# Design review of a nanobody against a Flavobacterium DUF4402 domain-containing protein

Target sequence: MKNLLKLILVTVALGFTANSKAQTLSTANASAGATIIVPMTLTEQNSLNFGSTNKKLGVAGSVVLSTADASRDFNGGVSGSSFGDPATNAVFNITGANDSSYAITLPSSITVMEPGSMTMTINELKIRFSGAAQDIAINEGSNSVSKMLNASGNDSFRLGGKLNIGSEQLAGSYSGTYSVTVDYN

Starting nanobody, numbered sequentially along the chain: EVQLVESGGGLVRAGGSLRLSCAASLRGLTLSKKFMGWFRQDPGKEREFVAAISWSRGRTSYPDSVKGRFTISKDNARNAVYLQMNNLKPEDTAVYYCAVGDVMTRDSKGYDYWGQGTQVTVSS

Predicted complex (target, then binder):
């Protein structure tokens, strides 16, 4: 008597147990997502400025501008002048996402020009990150440098280089522009 | 402190392959914000950039002289980087150094910690 009722209930229960959770309650695990981007900023705090230079007639020279302190090393037919504004290394400030990897891209050389269209070239570009003891060279085949932003999403570097002054270089005020790019990588 | 130990150097015929390993031993540091690289040096010459990898994202960099032949990789569990060198040429003969730093750059001055080096010799 009890076994026959159990047999019938088992047949009906097998149908219900196979479907009991799936038929009376339906639950799915769904995904959600979003992407938030912290844009990078790049700010020039100081311009790259080689200051004023005296030039010996008919003798080429160069000026090396330090990344550390904007001191100048004069070579060949050139010497320092205190006329006008003091020399400055370029200073750049970077912001972005905390602890994120990024790259700096710089040109391997910079051209400056006076109003009469005579030029000079700045090359042998070097950067020094804030708190670093060493310069990093920027060359034609090596003009990109990767680093991590700090825990506050900040970084800073200084830029120096070598101004090349020709033997027949015209006196005047030389200026130009160059591109600095930062991007997450 | 970081200590680096290179291994896997040796003698190989031109066209052959080698795999270099660099195991990092760390005290109170992680590699998560570091960049690791391989440089090589002939006697009397400056160190030449060979490869670099970012620890965080595994981004790589190679000079044209080795691109397509050499592959840098990392193993997070072992704190190690590897350099797979294929189609080796006699001009690849050098002492190979592993390096770690805060900057990925081709300039060796961007790296703070260096291994002792491992000799690779490629015979013609």
């Amino acid at each position: 008597m009890k076994n026959l009722l159990k047999l019938i209930l088992v047949t009906v229960a097998l149908g219900f147990t196979a479907n009991s959770k799936a038929q009376t309650l339906s639950t799915a695990n769904a995904s959600a997502g979003a992407t938030i981007i912290v844009p990078m900023t790049l700010t020039e705090q100081n311009s790259l400025n080689f200051g004023s230079t005296n030039k010996k007639l008919g003798v080429a020279g160069s000026v090396v501008l330090s990344t550390a302190d904007a001191s100048r090393d004069f070579n060949g037919g050139v010497s320092g002048s205190s006329f006008g504004d003091p020399a400055t290394n370029a200073v750049f400030n970077i912001t972005g996402a905390n602890d994120s990897s990024y790259a700096i891209t710089l040109p391997s050389s910079i051209t400056v020009m006076e109003p009469g269209s005579m030029t000079m070239t700045i090359n042998e570009l070097k950067i020094r990150f804030s708190g670093a003891a060493q310069d990093i060279a920027i060359n034609e085949g090596s003009n990109s440098v990767s680093k991590m932003l700090n825990a506050s999403g900040n970084d800073s570097f200084r830029l120096g280089g070598k101004l090349n002054i020709g033997s027949e270089q015209l006196a005047g005020s030389y200026s130009g522009t160059y591109s600095v790019t930062v991007d997450y990588n | 402190e970081v200590q680096l130990v290179e291994s896997g150097g040796g003698l190989v015929r031109a066209g052959g392959s080698l795999r270099l390993s660099c195991a990092a031993s760390l005290r109170g540091l992680t590699l998560s914000k570091k960049f690791m690289g391989w440089f090589r040096q002939d006697p009397g010459k400056e160190r030449e950039f060979v490869a670099a990898i970012s620890w965080s994202r595994g981004r790589t960099s190679y000079p044209d002289s080795v691109k397509g032949r050499f592959t840098i990789s990392k193993d997070n569990a072992r704190n190690a980087v590897y350099l797979q060198m294929n189609n080796l040429k006699p001009e690849d003969t050098a002492v190979y150094y592993c390096a770690v730093g805060d900057v990925m750059t081709r300039d060796s001055k961007g790296y703070d910690y260096w291994g002792q080096g491992t000799q690779v010799t490629v015979s013609s």

No binding was measured, and every structure and outcome here came from computational prediction.

Mutant 1 changed the nanobody's phenylalanine 35 to leucine. This CDR1 ring lay against Ser146, Lys147 and Met148 on a target strand. I'd call the change a heavy loser for predicted binding, and the starting sequence remained the working design. The mutant could not be placed reliably on the target, perhaps because leucine was too small to cover that stretch.

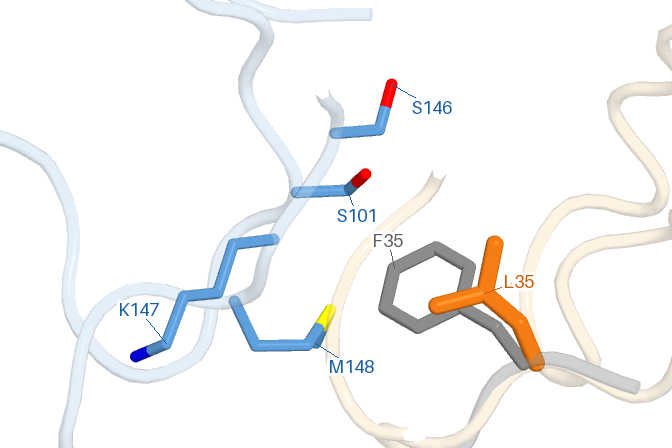
Leu35 overlaid on the earlier pose by target Ser146, Lys147 and Met148, with the old side chain gray, the new one orange and target residues blue. Here and below, any dashes link polar atoms that lie close in one sampled model; only those that persist from model to model count as bonds in the text.

Mutant 2 changed arginine 59 to phenylalanine in CDR2, where the arginine rested on the target's last residue, Asn185. Incorporating it raised predicted affinity, and it was kept. Phe59 also rested on Asn185, while the nanobody lost Arg57's hydrogen bond to that residue and Asp107's packing on target Ile136. The contacts did not explain the gain, though a rigid ring may have packed more steadily than a flexible, charged chain.

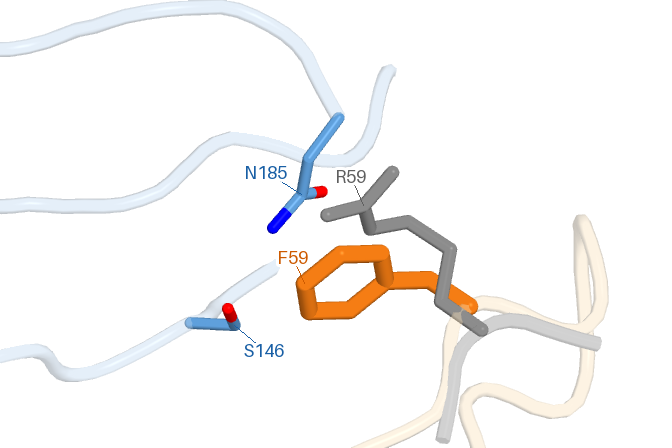
Arginine 59 to phenylalanine, with target Ser146 and Asn185.

Mutant 3 changed serine 56 to phenylalanine and arginine 57 to glutamine, both in CDR2. The serine sat against target Met148, and the arginine grazed Asn185. This variant was predicted to bind worse and was dropped. Phe56 found no stable partner, and Gln57 only brushed the target's Asp99, Ser101 and Met148. Losing the serine's close fit may have mattered, but the two changes were not separated.

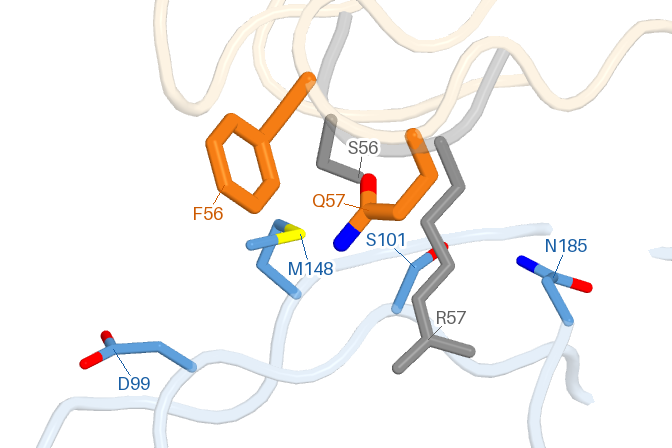
Phe56 and Gln57, with target Asp99, Ser101, Met148 and Asn185.

Mutant 4 changed lysine 33 to arginine. This CDR1 lysine formed a salt bridge with target Asp99 and leaned on Met148. As modeled, the change appeared to enhance binding, and it joined Phe59 in the working design. Arg33 kept both interactions and added a hydrogen bond to the backbone of target Leu149, while the nanobody's Arg57 regained its bond to Asn185. Arginine's branched tip probably let one positive group serve two partners.

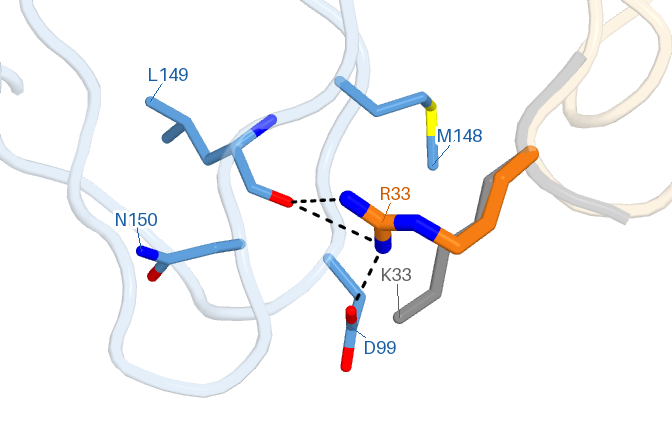
Lysine 33 to arginine, with target Asp99, Met148 and Leu149.

Mutant 5 changed phenylalanine 35 to isoleucine, replacing the ring that lay across target Ser146 to Met148. Swapped into the working design, it severely impaired predicted binding and was rejected. No dependable complex emerged. Together with leucine, this suggested that hydrophobicity was not enough and that the site needed the ring's size or flat shape.

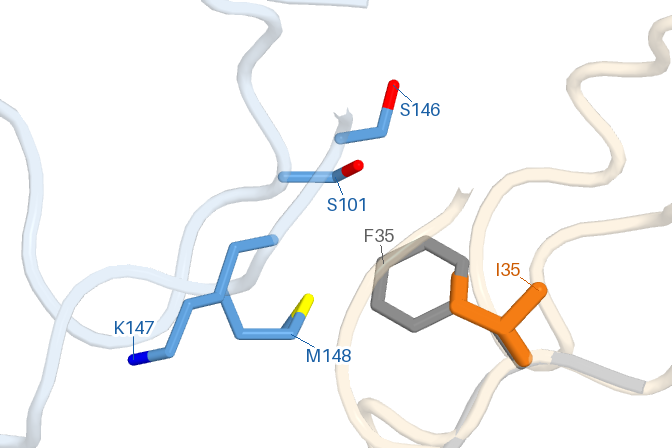
Ile35 overlaid on the earlier pose, with target Ser146, Lys147 and Met148.

Mutant 6 changed aspartate 102 to tyrosine and valine 103 to threonine in CDR3. The aspartate skimmed target Ser146 and Lys147, and the valine nestled against Phe129, Ile136 and Lys147. I'd call the pair a major loser for predicted binding, and neither was kept. Tyr102 still only skimmed its neighbors, Thr103 kept valine's partners and added target Val145, and the nanobody's Ser56 left Met148. A hydroxyl in this largely nonpolar patch could have been costly, as could losing the negative charge near Lys147.

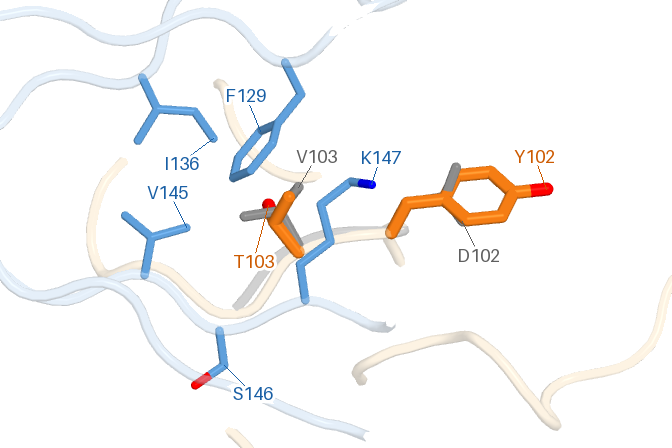
Tyr102 and Thr103, with target Phe129, Ile136, Val145, Ser146 and Lys147.

Mutant 7 changed valine 103 to proline and glycine 110 to valine. Val103 occupied the patch formed by target Phe129, Ile136 and Lys147, while Gly110, also in CDR3, hardly reached Ile136. Incorporating both cut predicted affinity sharply, so the working design stood. The mutant had no well-defined placement. Adding a proline or removing a glycine restricts the backbone, so either could have distorted the loop.

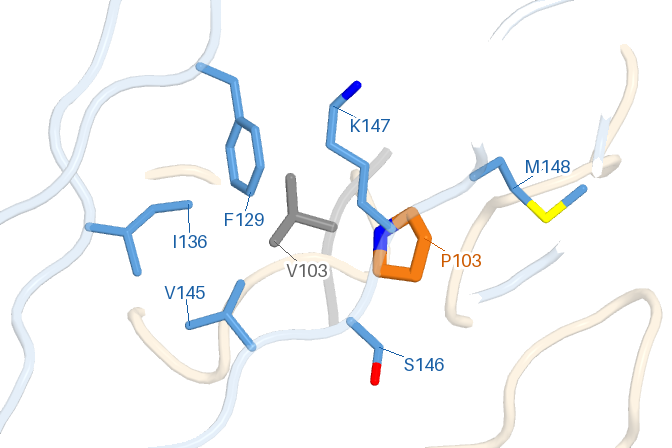
Valine 103 to proline overlaid on the earlier pose, with target Phe129, Ile136 and Lys147.

Mutant 8 changed arginine 106 to lysine. This CDR3 arginine hydrogen-bonded to the backbone of target Gly141 and rested on Ser142 in the same loop. The variant was predicted to bind about as well and was not adopted. Lys106 kept both interactions and also packed against Gly141, so one long, positive side chain apparently stood in for the other.

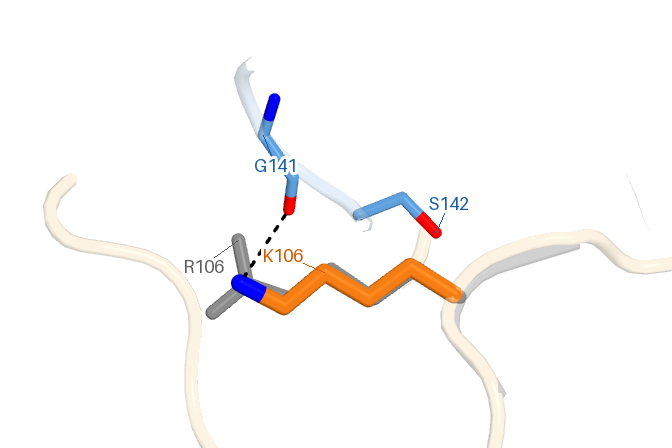
Arginine 106 to lysine, with target Gly141 and Ser142.

Mutant 9 changed phenylalanine 59 to tryptophan and arginine 106 to lysine. The ring had touched target Asn185, and the arginine Gly141 and Ser142. In the model, the pair appeared to weaken binding greatly, and it was discarded. Trp59 reached target Ser146 as well as Asn185, Lys106 held only Ser142, and the nanobody's Met104 stopped packing on Ser146. Since the lysine alone had been neutral, tryptophan was the likelier cause, perhaps by crowding Met104 aside.

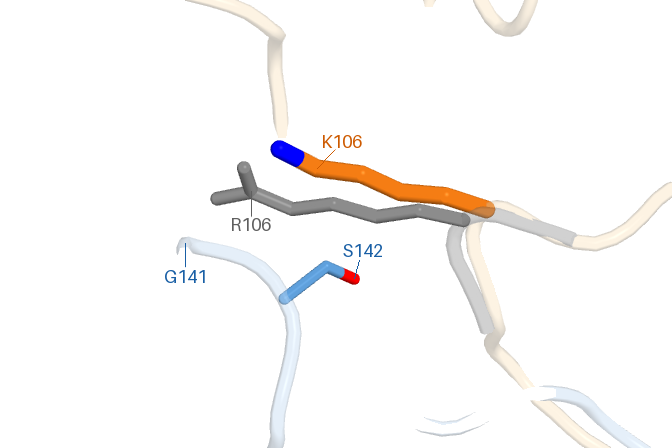
Arginine 106 to lysine in the double mutant, with target Gly141 and Ser142.

Mutant 10 changed phenylalanine 35 to leucine and aspartate 102 to phenylalanine. The ring had covered target Ser146 to Met148, whereas the aspartate only brushed Ser146 and Lys147. Swapped into the working design, these changes badly impaired predicted binding and were dropped. The complex was left unresolved. Leu35 alone had done the same to the starting design, so this showed only that a ring at 102 did not rescue it.

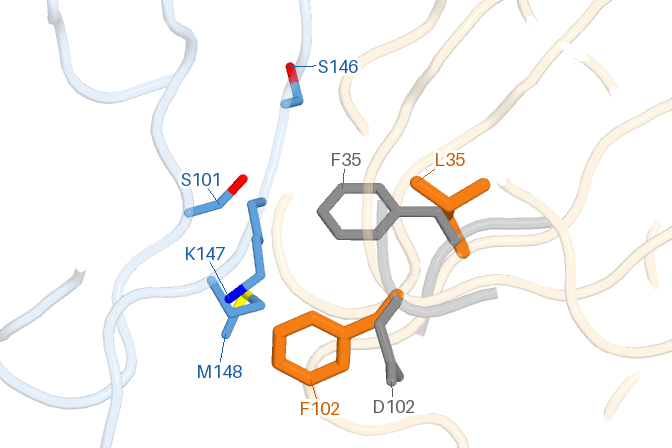
Leu35 and Phe102 overlaid on the earlier pose, with target Ser146, Lys147 and Met148.

Mutant 11 changed valine 103 to tryptophan and aspartate 107 to phenylalanine in CDR3. The valine contacted target Phe129, Ile136 and Lys147, and the aspartate lay on Ile136 and hydrogen-bonded to the Ala137 backbone. I'd call this combination a severe loser for predicted binding, and it was set aside. No trustworthy binding geometry was found. Tryptophan may have overfilled a valine-sized space, or phenylalanine may have cost the hydrogen bond.

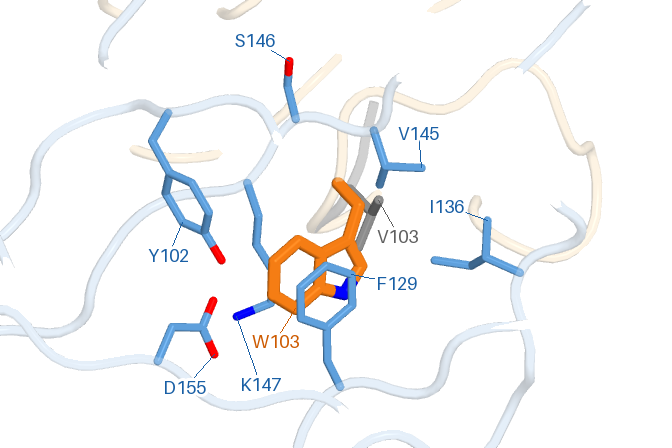
Valine 103 to tryptophan overlaid on the earlier pose, with target Phe129, Ile136, Val145 and Lys147.

Mutant 12 changed methionine 104 to asparagine. This CDR3 residue packed against target Ser146 and shared a backbone-to-backbone hydrogen bond with it. Incorporating asparagine reduced predicted affinity steeply, and methionine stayed. The mutant did not settle convincingly on the target. Although asparagine has the same backbone atoms, it is shorter, polar and less suited to extended strands, so it may have undermined both packing and pairing.

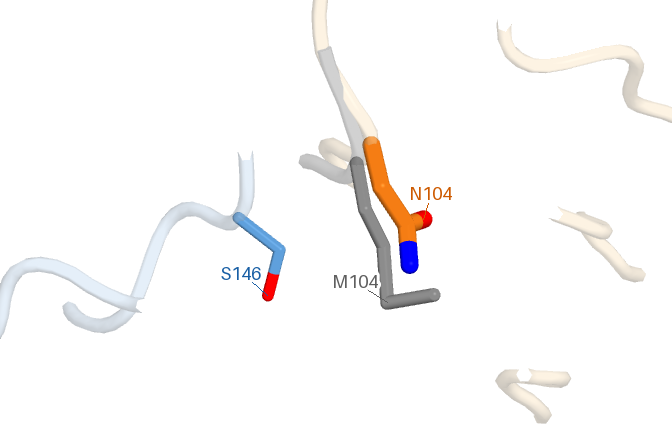
Methionine 104 to asparagine, with target Ser146.

Mutant 13 changed phenylalanine 35 to aspartate and serine 54 to arginine. The ring had spanned target Ser146 to Met148, while the CDR2 serine had no lasting target contact. This variant was predicted to bind far worse and was not kept. Its position on the target was uncertain. The earlier substitutions at 35 made loss of the ring a likely cause, although Arg54 was never tested alone.

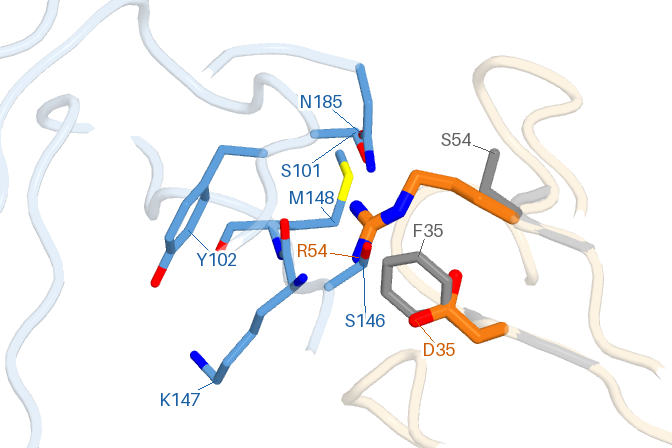
Asp35 and Arg54 overlaid on the earlier pose, with target Ser146, Lys147, Met148 and Asn185.

Mutant 14 changed phenylalanine 59 to arginine, restoring the original residue where the ring met target Asn185. Modeled with Arg33 now present, the reversal appeared to impair binding, so Phe59 remained. Arg59 packed on Asn185 and hydrogen-bonded to its backbone, but the nanobody's Ser56 lost touch with Met148. Phenylalanine was thus preferred in both backgrounds, and an extra hydrogen bond did not guarantee a better design.

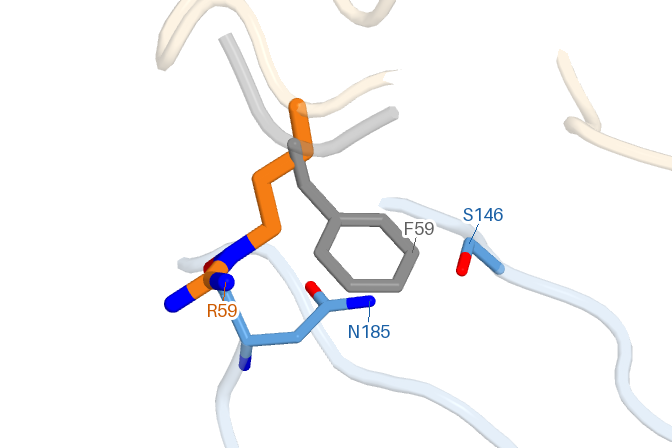
Phenylalanine 59 to arginine, with target Ser146 and Asn185.

Mutant 15 changed lysine 34 to serine and arginine 106 to threonine. The CDR1 lysine had no consistent target contact, and the arginine engaged the Gly141 backbone and Ser142. Swapped into the working design, the pair boosted predicted binding, and both were kept. Ser34 also stayed clear of the target, while Thr106 gave up Gly141 and both packed on and hydrogen-bonded to Ser142. A short hydroxyl side chain may have bonded at less cost in flexibility, but an indirect effect of Ser34 could not be excluded.

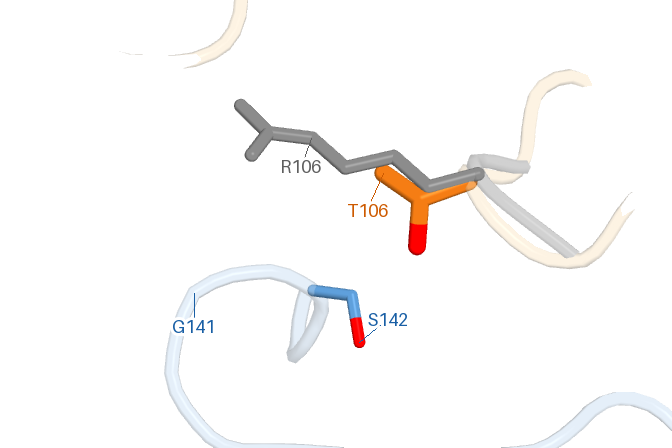
Arginine 106 to threonine, with target Gly141 and Ser142.

That mutant was the best design overall, carrying Arg33, Ser34, Phe59 and Thr106. It was predicted to bind far better than the start, with a confidently modeled interface.

Final sequence: EVQLVESGGGLVRAGGSLRLSCAASLRGLTLSRSFMGWFRQDPGKEREFVAAISWSRGFTSYPDSVKGRFTISKDNARNAVYLQMNNLKPEDTAVYYCAVGDVMTTDSKGYDYWGQGTQVTVSS

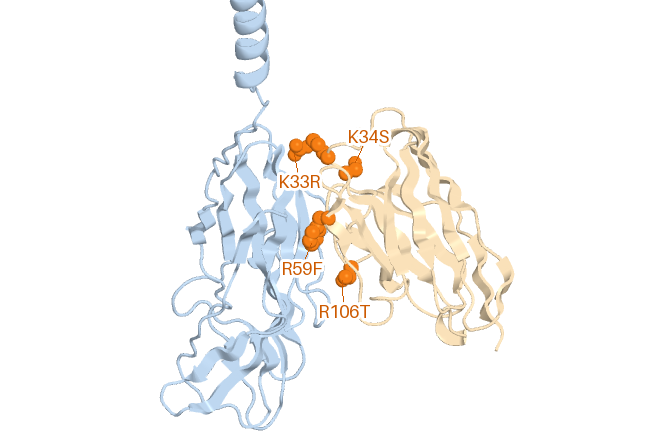
The final complex, with the target pale blue, the nanobody pale orange and the changed side chains as orange spheres.

The predictions favored a nanobody anchored on the target strand around Ser146 to Met148, with Phe35 lying across it and Met104 pairing with its backbone. Beside these, they favored a compact, nonpolar Val103 against target Phe129 and Ile136, although that position was only ever changed in pairs. They preferred arginine at 33, linking target Asp99 and Leu149, and a medium-sized aromatic ring at 59 against Asn185. Position 106 accepted several hydrogen-bond donors facing the target's Gly141 and Ser142, with threonine doing best when accompanied by Ser34. The nanobody's Ser56, Arg57, Thr105 and Asp107 supplied supporting contacts whose individual value went untested.

The predictions argued most directly against aliphatic replacements for Phe35, asparagine at 104 and a return to arginine at 59. Paired changes also cautioned against tryptophan at 59, against threonine, proline or tryptophan at 103, and against adding bulky rings at 56, 102 or 107.